A Two-Helix Minibinder for a Transposase IS200-like Protein

The surface we are looking at runs from a helix rich in tyrosines, across the face of a sheet, to a loop of charged side chains. It belongs to our target, a transposase IS200-like domain-containing protein from the Parcubacteria group. A 63-residue minibinder covers it, mostly with the first of its two helices. All the structures and binding effects here are computed, and none has been tested by experiment.

Here is the target: MSRSIVFSQDEFYHLYNRGTEKRIIFSAKADYERFIALLYLCNDTQNVHLNDRPSSNLAERLLLERVSPLLNIGAYCLMPNHFHLIVQERGDNGISRFMQKIITGYTMYFNKRYERTGALFQGEFKATHANQDEYLKYLISYIHLNPIKIIDSQWKEEGIKDKKRAENFLDQYLYSSYLDYCGKTRPERKVINKDVLPRYFSSVNNFKTTTRDWLTSTPKVEPRG

And here is the starting binder: MTEVERKFIRFMIEEDMDMMAGMLAALKRLYAESGPDSPEYIEVEEEFFRTLKSYVRLRKKLQ

Each candidate carries swaps in the binder and is compared with the running best, which at first is this starting design.

1. Should Phe11→Gly and Asp18→Gly be made, recognition of the target is predicted to deteriorate sharply. Binder Phe11 rests against the target's His14, Tyr16 and Tyr142, while binder Asp18 forms salt bridges with target Arg18 and Lys126. Glycine removes both side chains and tends to destabilize helices. The candidate cannot be placed reliably, and either swap could be responsible.

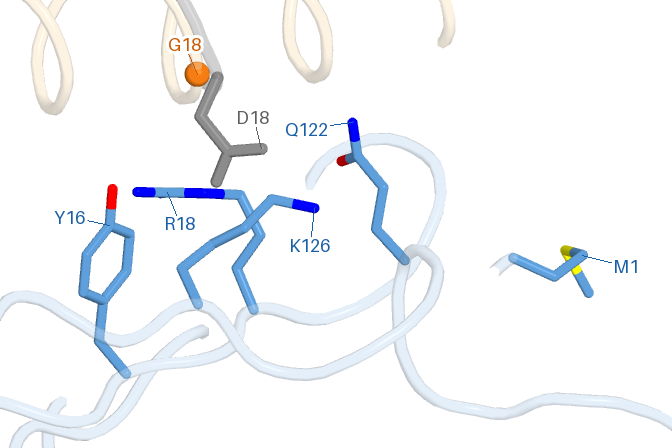
Asp18→Gly, with the old residue in gray, the new one in orange, and target residues including Arg18, Gln122 and Lys126 in blue. Throughout, dashed lines are the polar contacts of just the one model drawn; the text follows the consensus of the predictions, so the two can differ.

2. The Glu5→Tyr, Lys7→Thr form of the binder is expected to grip the target far less tightly. Binder Glu5 lies against target Val221, and binder Lys7 hydrogen-bonds to the target's Asn131 and His129 backbone while leaning on Tyr135. Short, branched threonine may suit neither that reach nor the helix, but no dependable arrangement emerges to tell us.

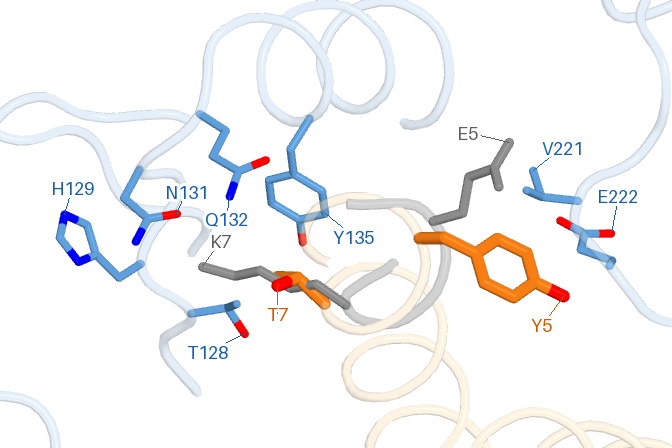
Glu5→Tyr and Lys7→Thr, with target His129, Asn131, Tyr135 and Val221.

3. Next we assess Glu5→Asp with Arg29→Asn; in the model, this candidate binds less strongly than the running best. Binder Asp5 gains bonds to target Tyr138 and Lys220, but Asn29 offers target Glu21 only a hydrogen bond in place of a salt bridge. Binder Asp18 also loses its salt bridges, so the losses plausibly outweigh the gains.

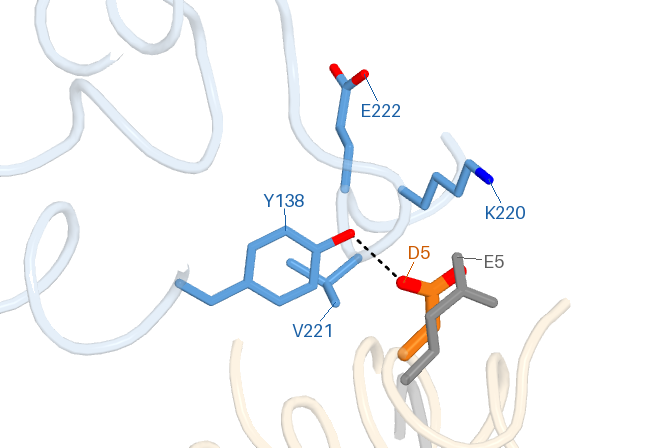
Glu5→Asp, with target Tyr138, Lys220 and Val221.

4. It seems from the prediction that the Phe8→Trp, Glu15→Tyr candidate binds much less strongly than the running best. Binder Phe8 nestles among the target's Tyr135, Tyr138, Leu139, Tyr142 and Val221, and binder Glu15 hydrogen-bonds to target His84 and Tyr142. Both replacements are bulkier and may crowd the interface, though their placement is too uncertain to confirm this.

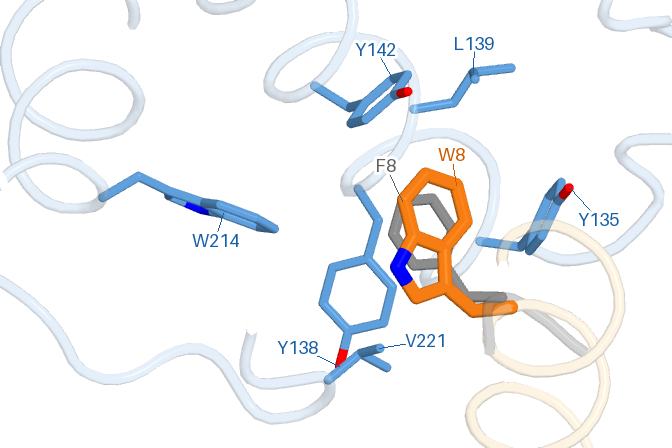
Phe8→Trp, with target Tyr135, Tyr138, Leu139, Tyr142 and Trp214.

5. With Lys7→Arg and Met19→Asp, the modeled grip on the target is hardly tighter or looser than before. Binder Arg7 keeps lysine's contacts and adds a hydrogen bond to target Gln132. Binder Asp19 gives up methionine's contact with target Arg18, and binder Glu15 loses its bond to target His84. These changes may be minor or may cancel, and we keep the starting design.

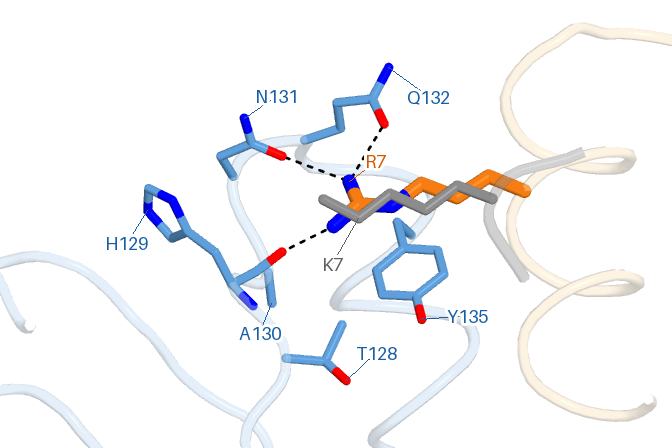
Lys7→Arg, with target His129, Asn131, Gln132 and Tyr135.

6. Under Val4→Ala and Asp18→Phe, predicted affinity goes up. Binder Phe18 forfeits aspartate's salt bridges but spreads against the target's Tyr16, Asn17, Arg18, Gln122 and Lys126. Arginine and lysine have long hydrocarbon stems, which may explain why a charged patch accepts an aromatic ring. Binder Ala4 stays against target Glu134 and Tyr135 and makes a backbone hydrogen bond with Gln132. We cannot divide the credit, and both swaps enter the running best.

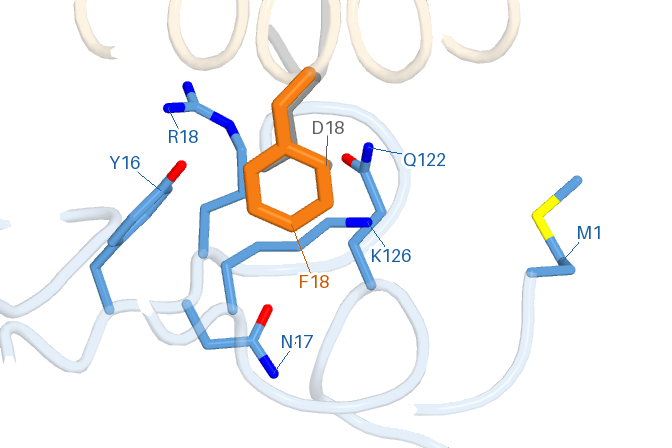
Asp18→Phe, with target Tyr16, Asn17, Arg18, Gln122 and Lys126.

7. Should we make Glu15→Gln and Lys61→Leu, recognition is expected to deteriorate greatly. Glutamine removes the charge from a hydrogen-bond partner of target Tyr142, while leucine replaces a lysine on the binder's second helix that touches target Val221. The candidate finds no convincing position on the target, so the cause stays open.

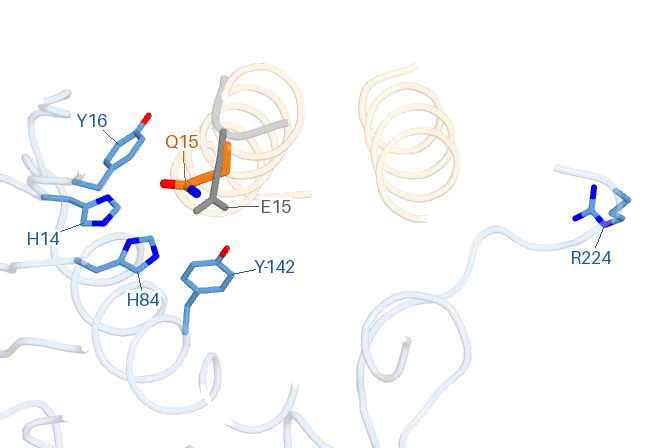
Glu15→Gln, with target His14, Tyr16, His84 and Tyr142.

8. The Glu3→Leu, Met12→Glu form grips far less tightly in the model. Beforehand, binder Glu3 only grazes target Gln132, and Met12 brushes target Val221 and Pro223. Such light contacts do not explain the loss, and the new complex is too uncertain to read. Perhaps a charge at position 12 is costly so near the binder's nonpolar face.

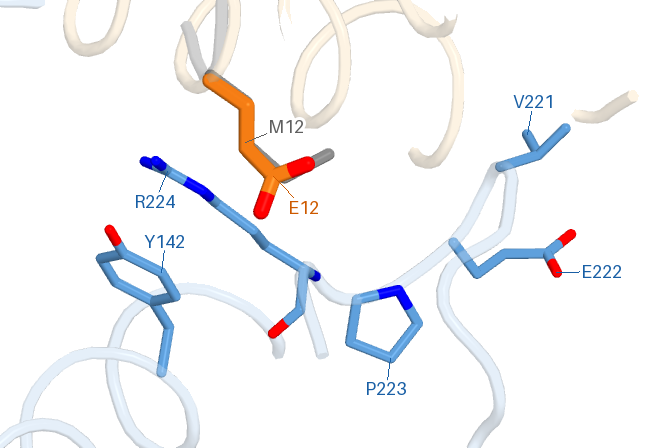
Met12→Glu, laid onto the earlier design's pose, with target Tyr142, Val221, Glu222 and Pro223.

9. Now we assess Val44→Thr with Lys53→Arg; this candidate is predicted to bind about as strongly as the running best. Both sit on the binder's second helix. Thr44 loosens valine's contact with target Lys22, and position 53 has no lasting contact either way. These sites appear tolerant of similar side chains, and neither swap is kept.

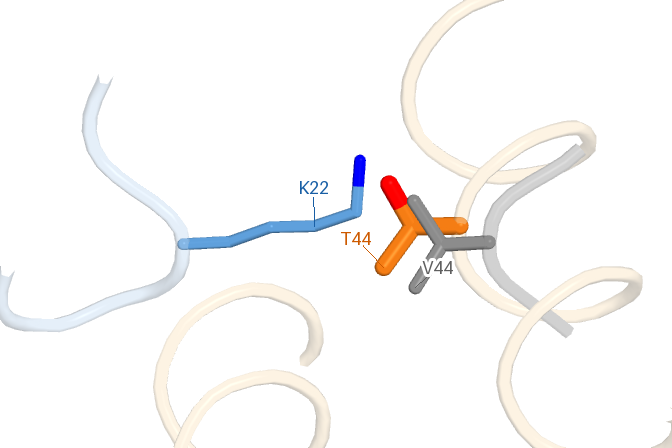
Val44→Thr, with target Lys22.

10. It seems that the Lys7→Leu, Met12→Leu candidate binds more strongly than the running best, as modeled. Binder Leu7 gives up the hydrogen bond to the target's His129 backbone and lies against Gln132 and Tyr135. Binder Leu12 settles on target Tyr142, whereas methionine only skims the target's tail. Leucine favors helices and suits tyrosine rings, which may more than repay the lost bond. Both swaps join the running best.

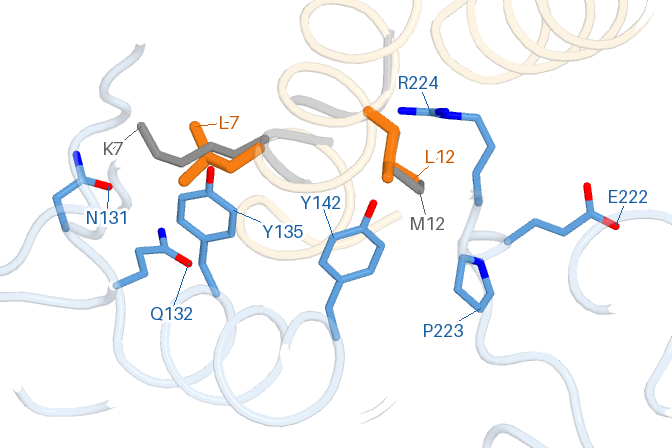
Lys7→Leu and Met12→Leu, with target Gln132, Tyr135, Tyr142 and Pro223.

11. With Phe11→Met and Ala21→Glu, the computed grip is looser than before. Binder Met11 still meets the target's His14, Leu139 and Tyr142, but trades Tyr16 for Tyr135. A flexible chain may fill this aromatic site less well than a flat ring. The binder's new Glu21 only grazes target Arg18 and Gln122, though it could share the blame.

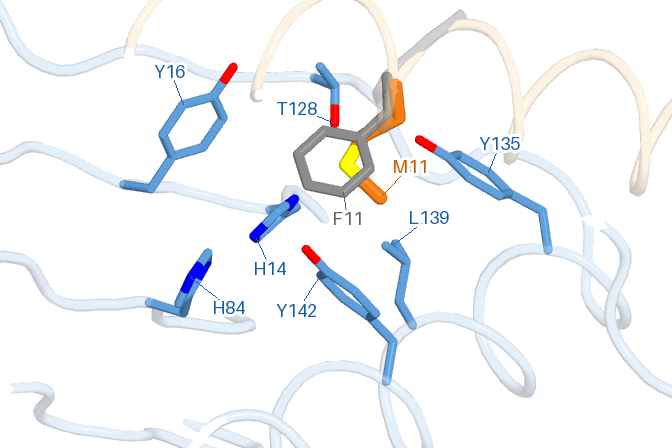
Phe11→Met, with target His14, Tyr16, Tyr135, Leu139 and Tyr142.

12. Under Glu5→Met and Ile13→Val, predicted affinity holds roughly steady. Binder Met5 keeps contact with target Tyr138 and lets go of Lys220 and Val221, while binder position 13 makes no consistent contact before or after. Glutamate's extra contacts therefore look dispensable. The running best stays as it is.

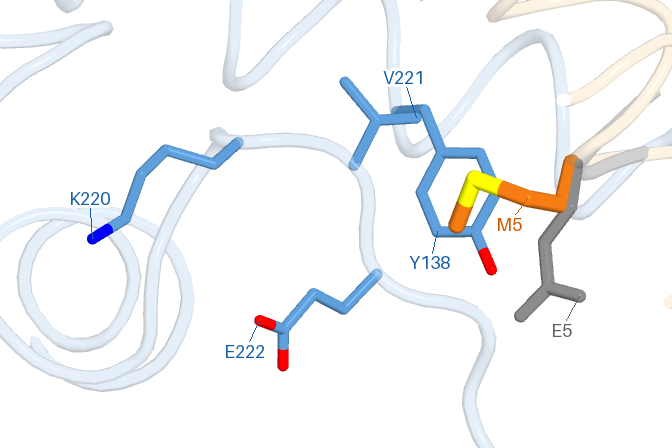
Glu5→Met, with target Tyr138, Lys220, Val221 and Glu222.

13. Should Glu5→Met be paired with Tyr55→Lys, recognition is predicted to deteriorate. Binder Met5 touches target Tyr138 and Val221, and position 55, on the second helix, has no stable contact in either form. Since the previous candidate tolerates Met5, suspicion falls on Lys55. The contacts offer no explanation; perhaps the tyrosine supports the binder's own fold.

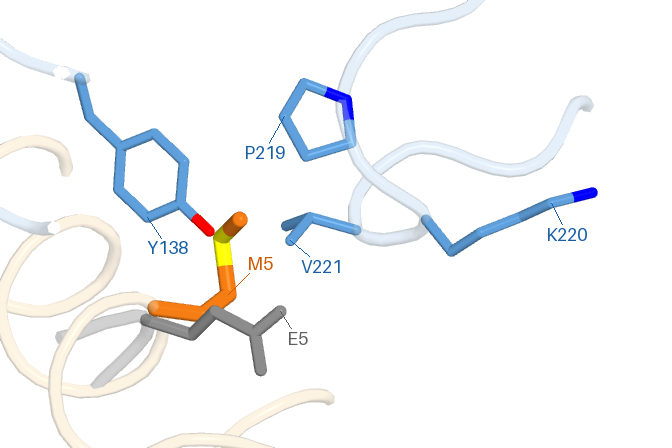
Glu5→Met, with target Tyr138, Pro219, Lys220 and Val221.

14. The Glu5→Met, Phe11→Met form is expected to grip far less tightly. Binder Met5 loses touch with target Lys220, and Met11 again exchanges target Tyr16 for Tyr135. Both candidates carrying Met11 fall behind, which suggests that the ring matters, though the contacts do not reveal why this drop is larger.

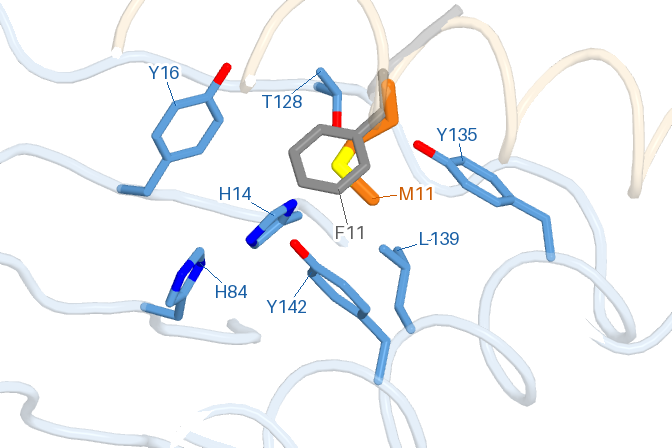
Phe11→Met, with target His14, Tyr16, His84, Tyr135 and Tyr142.

15. We assess Phe8→Met with Ile9→Trp; the modeled candidate binds much less strongly than the running best. Binder Met8 keeps the target's Tyr135, Tyr138, Leu139 and Tyr142 but loses phenylalanine's reach to Trp214 and Val221. Binder Trp9 meets target Pro219 in place of Val221. Together, the swaps probably leave this hydrophobic pocket less well filled.

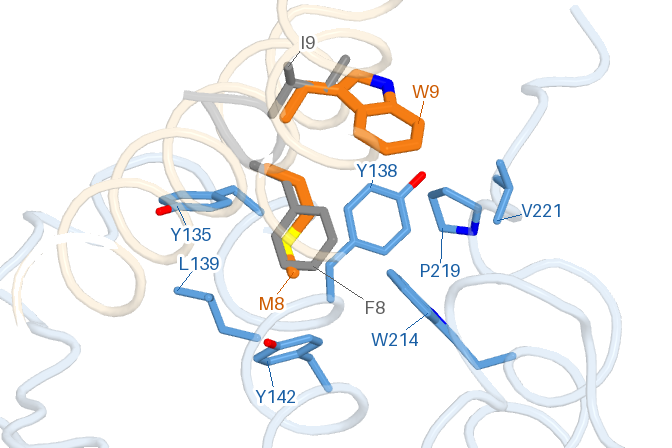
Phe8→Met and Ile9→Trp, with target Tyr138, Tyr142, Trp214, Pro219 and Val221.

Our best design overall is candidate 10, which carries Val4→Ala, Lys7→Leu, Met12→Leu and Asp18→Phe. It is predicted to bind far better than the starting design, and its interface is modeled with confidence.

Here is its sequence: MTEAERLFIRFLIEEDMFMMAGMLAALKRLYAESGPDSPEYIEVEEEFFRTLKSYVRLRKKLQ

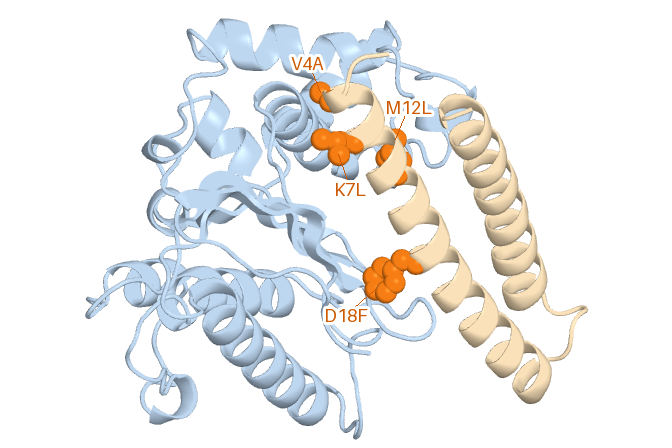
The whole final complex, with the target in pale blue, the binder in pale orange, and side chains that differ from the start as orange spheres.

So what does this target want? The predictions favor a largely nonpolar face on the binder's first helix, built around aromatic rings. Phe8 fills the pocket lined by the target's helical tyrosines and Trp214, Phe11 spans target His14, Tyr16 and Tyr142, and Phe18 covers target Arg18 and Lys126. Around these, they favor a small alanine at binder position 4 and leucines at 7 and 12, although each gain comes from a pair of swaps. The favored design also retains polar links, from binder Glu15 to target Tyr142, binder Arg29 to target Glu21, and binder Glu47 to target Lys22.

Binder positions 5, 13, 44 and 53 appear to allow some variation. With the same caution about paired swaps, the predictions argue against replacing Phe8, Phe11 or Glu15, putting glycines in the binding helix, placing a negative charge at position 12, or treating Tyr55 as free to change merely because it makes no steady contact with the target.